User: Which surface of this Aeromonas winged helix-turn-helix domain-containing protein does my antibody Fv cover?

Target: MDPDHAPHLHAFGRFVLDSKQLTLTRSQDGNPTSVRVSAAEARLLHFFLTHAGCLHSKETLLAIGWDGRPVSASSLPVAIANLRRYLDTPEQEAVIRTLPRQGYLLMLSPAAMQAIPTTSPPP

Starting Fv: VH: QVQLVQSGAEVKKPGSSVKVSCKASGGSFSLQVSSWVRQAPGQGLEWMGGIFSLLGVANYAQKFQGRVTITADESTSTAYMELSSLRSEDTAVYYCARDLPSSYDNSLFYWGRGTLVTVSS VL: DIQMTQSPSTLSASVGDRVTITCRASEGFDNTGAWYQQKPGKAPKLLIYKASTLYSGVPSRFSGSRSGTEFTLTISSLQPDDFATYYCQQSDEDDITFGGGTKVEIK

Computed backbone of the complex, before any changes:
Amino acid sequence: MDPDHAPHLHAFGRFVLDSKQLTLTRSQDGNPTSVRVSAAEARLLHFFLTHAGCLHSKETLLAIGWDGRPVSASSLPVAIANLRRYLDTPEQEAVIRTLPRQGYLLMLSPAAMQAIPTTSPPP
Amino acid sequence: QVQLVQSGAEVKKPGSSVKVSCKASGGSFSLQVSSWVRQAPGQGLEWMGGIFSLLGVANYAQKFQGRVTITADESTSTAYMELSSLRSEDTAVYYCARDLPSSYDNSLFYWGRGTLVTVSS
Amino acid sequence: DIQMTQSPSTLSASVGDRVTITCRASEGFDNTGAWYQQKPGKAPKLLIYKASTLYSGVPSRFSGSRSGTEFTLTISSLQPDDFATYYCQQSDEDDITFGGGTKVEIK
């Protein structure tokens, strides 16, 4: 049996995104902390993780986060700011960068890349 | 530490172009955004644009769109800014500046000493 | 386009004074803020980034804060080395914009 039958759990570095329970959990020295994330924040983070290092337009991210439903102009910026706040740690394992008028991308540290959650079978 | 060395001062005529270089001696050039900021005499700072070297993606302030070209040469760790159709109002000190790979806020951590460009008839 | 309104444009102060400089962005959802110090003939020098994070080597008398669209730089007790011009900067998904500057002069 393949032990990776939890497609809603996405590990990267010291983080685990649970896309069903809508939580982002970080382990620091054996002391896990969790925050609740919105459905949009979870969809965005999962999309970033599966496309790390790629530049994504505002339009693409709006479609991913809100299932193509129309939302206010502030919806994406607020979601990005929240994700940045959740990911802001001294290790800088995951950084969402803005390239003005071009879009956003997620940069992962080498250690965090080894834990990137994918739908691919584990080695 | 990143050290940024810019090309020397230039005197240009209206209607010509100028290309300023900015060479880094340290840092992670491919993972940094190289930015250009100018300052006219007695005036404030004005962002012109930047380039993310890893992806080769450049962006420009609306005011300079169509007149400015920013490029990067990874093999020499050098960024370039070219401003065309020069006018007297383009007389300024042109700074190059760099962020950190871990920074998401486009803050400018390292600055060159500046390059004075004088546009006079 | 985001406009940054920095105030005051000039400020006269004495050593030991508490100094406050403000910048207001015309709008702001995911924008961030930075503060720079510049002395005549020199390049700007970063003081504060991410609105409130002090850059390495910057004295602790400098602090930054944000409330909504308003960014504030505070110098708790002005020192002789602090007479300079200060610039705020915001960055968001569309623009990078500087404030007009605040010249801090000896009273």

Expert: The heavy chain covers the target's strands around R97, L99 and L105 and reaches helical R84. The light chain meets target A81, K58 and the P100–R101 loop. Numbering is sequential along each chain. All structures and outcomes are computed, with a predicted interface score judging each variant in place of an experiment.

User: What does heavy-chain A58P/N59W/P101K do?

Expert: It is far inferior to the start by the score. Heavy-chain N59 originally rests against target P100 and hydrogen-bonds to its backbone, while the other two residues only graze the target. The variant cannot be placed reliably. Tryptophan may crowd the loop, or proline may distort the antibody's backbone.

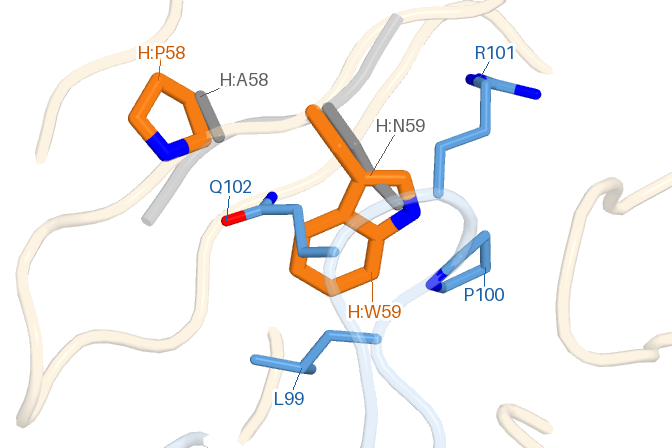
Heavy-chain N59W/A58P beside target L99, P100, R101 and Q102, with old side chains gray, new ones orange and target residues blue. Throughout, dashed lines are the polar contacts of just the one model drawn; the description keeps to bonds found in a majority of the models.

User: And heavy-chain Y104L with light-chain D30N?

Expert: By the score, this is inferior. Leucine keeps tyrosine's contact with target R84 and adds a backbone hydrogen bond, but loses V95. Light-chain residue 30 gives up its charge and shifts from target A81 to P77. Either mutation could be responsible.

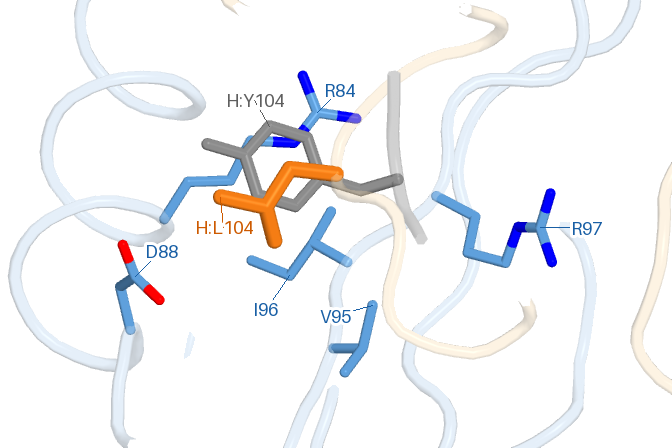
Heavy-chain Y104L near target R84, D88 and V95.

User: What about heavy-chain L55F/S102G?

Expert: The pair scores as far inferior. Heavy-chain L55 skims target G53, L55 and L105, and heavy-chain S102 leans on target Q92. With no dependable pose afterward, crowding by the ring and loosening by glycine are only possibilities.

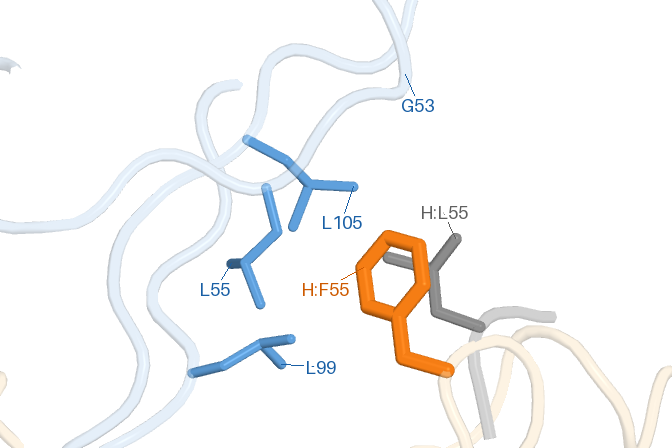
Heavy-chain L55F near target G53, L55, L99 and L105.

User: How does heavy-chain S102D with light-chain F29M fare?

Expert: It comes out inferior by the score. A charge replaces the serine beside target Q92, while the replaced phenylalanine has no consistent target contact. The new pose is too uncertain to explain the drop.

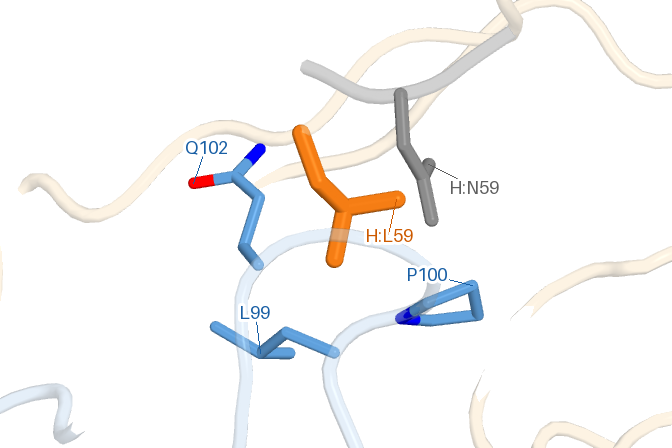
Heavy-chain N59L beside target L99, P100 and Q102.

User: What about heavy-chain F52I/N59L?

Expert: It is inferior by the score, with an unresolved pose. It removes an aromatic ring from target L99 and L105, and the amide that bonds to target P100. Either loss could matter.

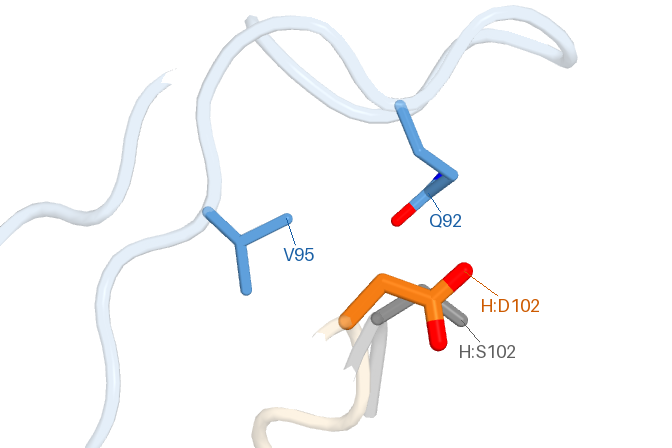
Heavy-chain S102D beside target Q92 and V95.

User: And heavy-chain D99S/L100V with light-chain F29I?

Expert: The score rates it far inferior. Heavy-chain D99 forms a salt bridge with target R97, which neighboring L100 only brushes. Serine cannot supply that charge, a plausible cause, though the mutations come together and yield no trustworthy pose.

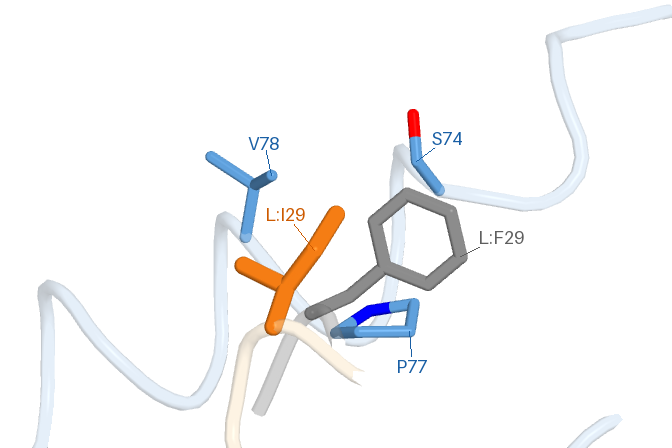
Light-chain F29I near target S74, P77 and V78.

User: What comes of heavy-chain S103W with light-chain D30L?

Expert: It is about level by the score, so the start remains the running best. Tryptophan retains serine's backbone hydrogen bond to target R97. Leucine extends the contact at target A81 to P77 and V78, and light-chain E93 gains a salt bridge with target K58. These extra contacts bring no net benefit.

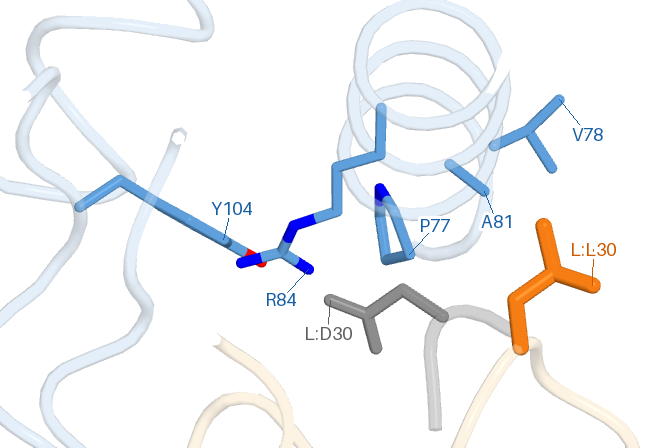
Light-chain D30L beside target P77, V78 and A81.

User: How about heavy-chain S28N with light-chain F29Y?

Expert: This is superior by the score and becomes the running best. Tyrosine settles against target A73 and S74, where phenylalanine has no lasting contact, although light-chain E93 loses its packing against target Y104. The hydroxyl may suit this partly polar edge. Heavy-chain residue 28 has no stable contact either way, but its contribution cannot be excluded.

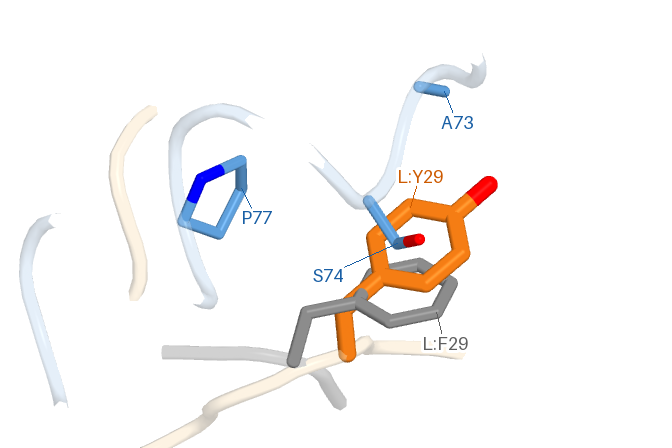
Light-chain F29Y beside target A73, S74 and P77.

User: From there, what does heavy-chain P101L with light-chain T32N do?

Expert: It is inferior to the running best by the score. Proline grazes target R97, whereas leucine reaches M107; light-chain residue 32 stays unengaged. The contacts do not explain the decline, though proline's rigidity may help shape its loop.

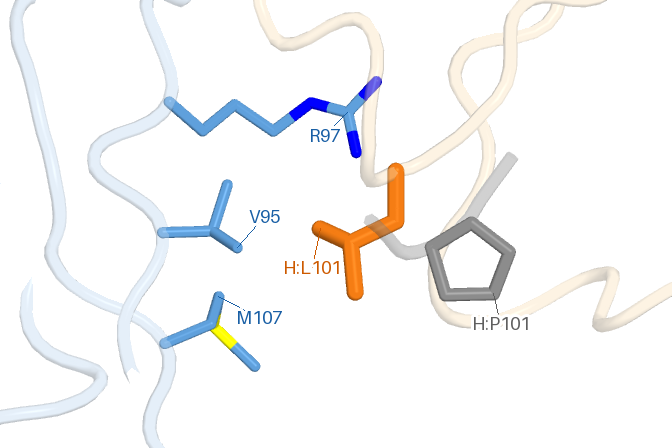
Heavy-chain P101L near target V95, R97 and M107.

User: And heavy-chain F52W/N106F?

Expert: The result is far inferior by the score, with no reliable placement. The ring against target L99 and L105 grows, and the asparagine that bonds to the backbone of target T98 turns hydrophobic. Excess bulk or the missing polar group could be the cause.

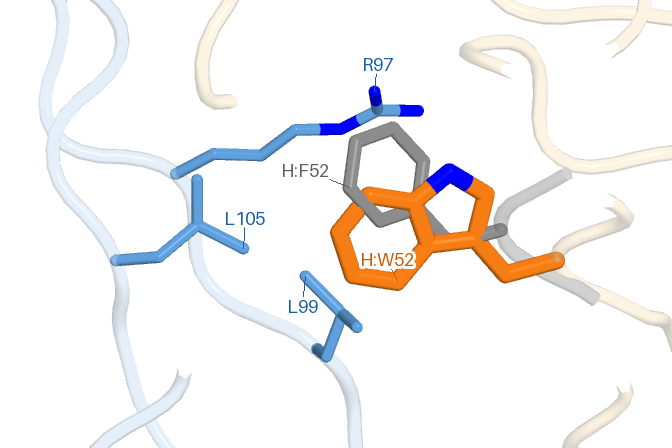
Heavy-chain F52W beside target R97, L99 and L105.

User: What about heavy-chain V57N with light-chain Y29I/D94Q?

Expert: By the score, it is far inferior. Valine's contact with target L55, L99 and Q102 is largely hydrophobic, probably a poor setting for asparagine. The light chain also loses the ring beside target A73 and S74 and the charge paired with K58. The resulting pose is uncertain, and the effects cannot be separated.

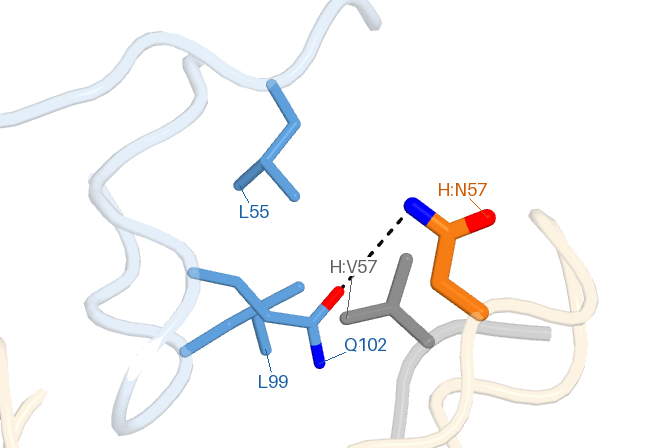
Heavy-chain V57N beside target L55, L99 and Q102.

User: How does heavy-chain S102G/F109H compare?

Expert: It scores as inferior. Serine rests against target Q92, while glycine only skims Q92 and V95. A backbone hydrogen bond to target R97 passes from heavy-chain L31 to P101, suggesting a loop shift. Heavy-chain residue 109 makes no persistent target contact but might act indirectly.

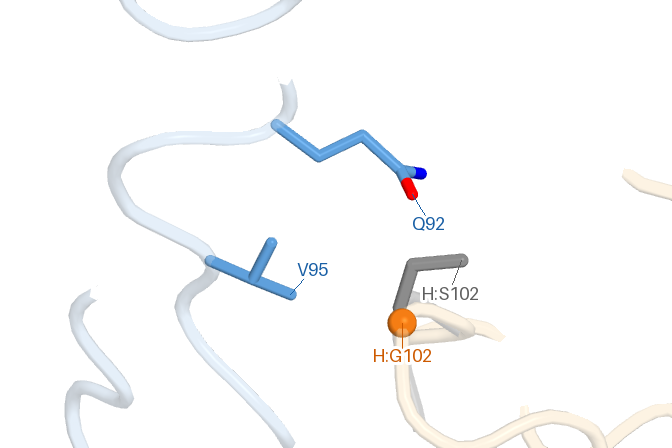
Heavy-chain S102G beside target Q92 and V95.

User: And heavy-chain S30R with light-chain D30E?

Expert: This variant is far superior by the score and takes over as the running best. The aspartate contacts target P77, while glutamate spans P77, V78 and A81, presumably through its longer reach. Heavy-chain L54 also meets target M107. Leucine covers the same helical patch in an earlier variant without a net gain, so coverage may not be the whole reason. The retained charge could matter, as could the arginine, despite its lack of steady contact.

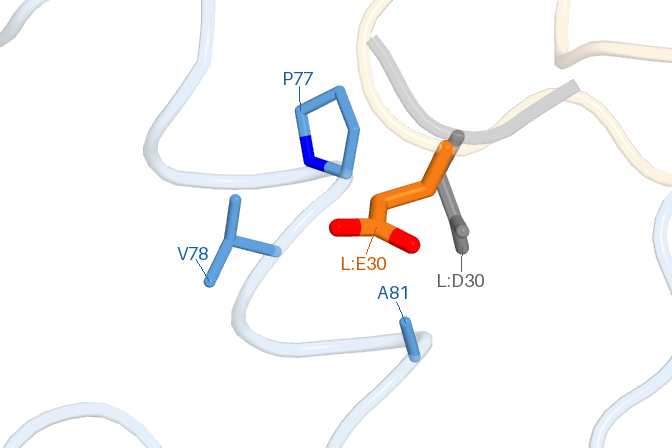
Light-chain D30E beside target P77, V78 and A81.

User: What does heavy-chain D99N/S102Q do on that background?

Expert: The score places it far inferior. Glutamine adds hydrogen bonds to the backbone of target Q92 and M107, but neutral asparagine loses the salt bridge with R97. Heavy-chain L31 also loses its bond to that arginine. Together with the D99S variant, this suggests the charge pair matters more than added contacts nearby.

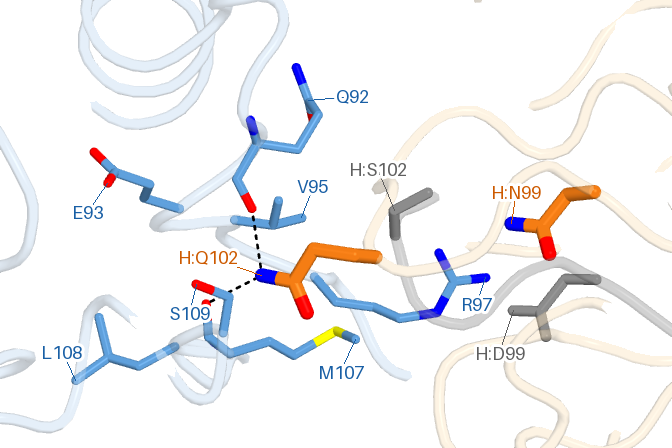
Heavy-chain D99N/S102Q near target Q92, V95, R97 and M107.

User: What about heavy-chain F52Y/Y104E with light-chain D92S?

Expert: It is superior by the score and becomes the running best. Glutamate gives up tyrosine's contact with target V95 but forms a salt bridge with R84 and backbone hydrogen bonds with R84 and T98. Heavy-chain L100 replaces S103 in bonding to target R97, and heavy-chain N106 loses its bond to target T98. The new tyrosine keeps phenylalanine's contacts, and light-chain residue 92 stays marginal. The added charge pair is a likely contributor, though no variant isolates it.

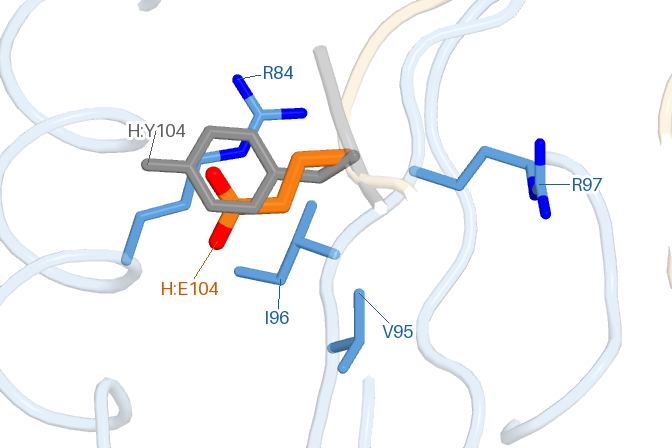
Heavy-chain Y104E near target R84, V95, I96 and R97.

User: Which design is best overall?

Expert: The one carrying heavy-chain S28N/S30R/F52Y/Y104E and light-chain F29Y/D30E/D92S. It is far superior to the start by the score, and its interface is predicted with confidence.

Final Fv: VH: QVQLVQSGAEVKKPGSSVKVSCKASGGNFRLQVSSWVRQAPGQGLEWMGGIYSLLGVANYAQKFQGRVTITADESTSTAYMELSSLRSEDTAVYYCARDLPSSEDNSLFYWGRGTLVTVSS VL: DIQMTQSPSTLSASVGDRVTITCRASEGYENTGAWYQQKPGKAPKLLIYKASTLYSGVPSRFSGSRSGTEFTLTISSLQPDDFATYYCQQSSEDDITFGGGTKVEIK

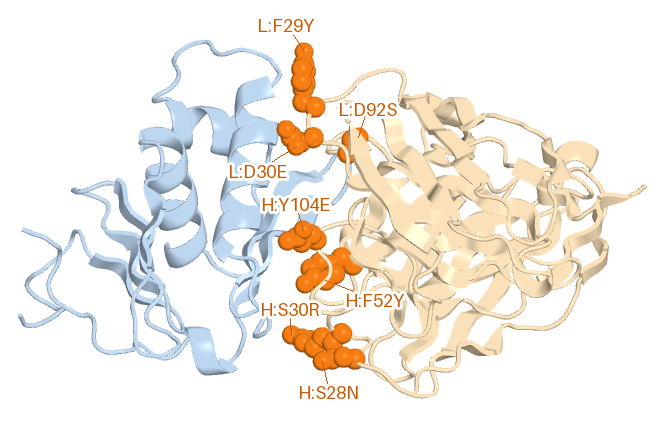
The final complex, with the target pale blue, the binder pale orange and mutated side chains as orange spheres.

User: What does this target want from a binder?

Expert: The predictions favor acids facing its basic residues: heavy-chain D99 at target R97, heavy-chain E104 at target R84, and light-chain E93 at target K58. Over the leucine patch around target L99, they favor phenylalanine or tyrosine at heavy-chain 52 and a compact hydrophobe at 57. From target A73 to A81, they favor light-chain Y29 and E30. Small polar residues are preferred at heavy-chain 59 and 102, beside target P100 and Q92.

They disfavor neutralizing heavy-chain D99, replacing its neighbors P101 and S102, or putting bulkier aromatics at heavy-chain 55, 59 and 106. Every variant combines mutations, so these preferences are inferences, and extra contacts alone do not ensure stronger predicted binding.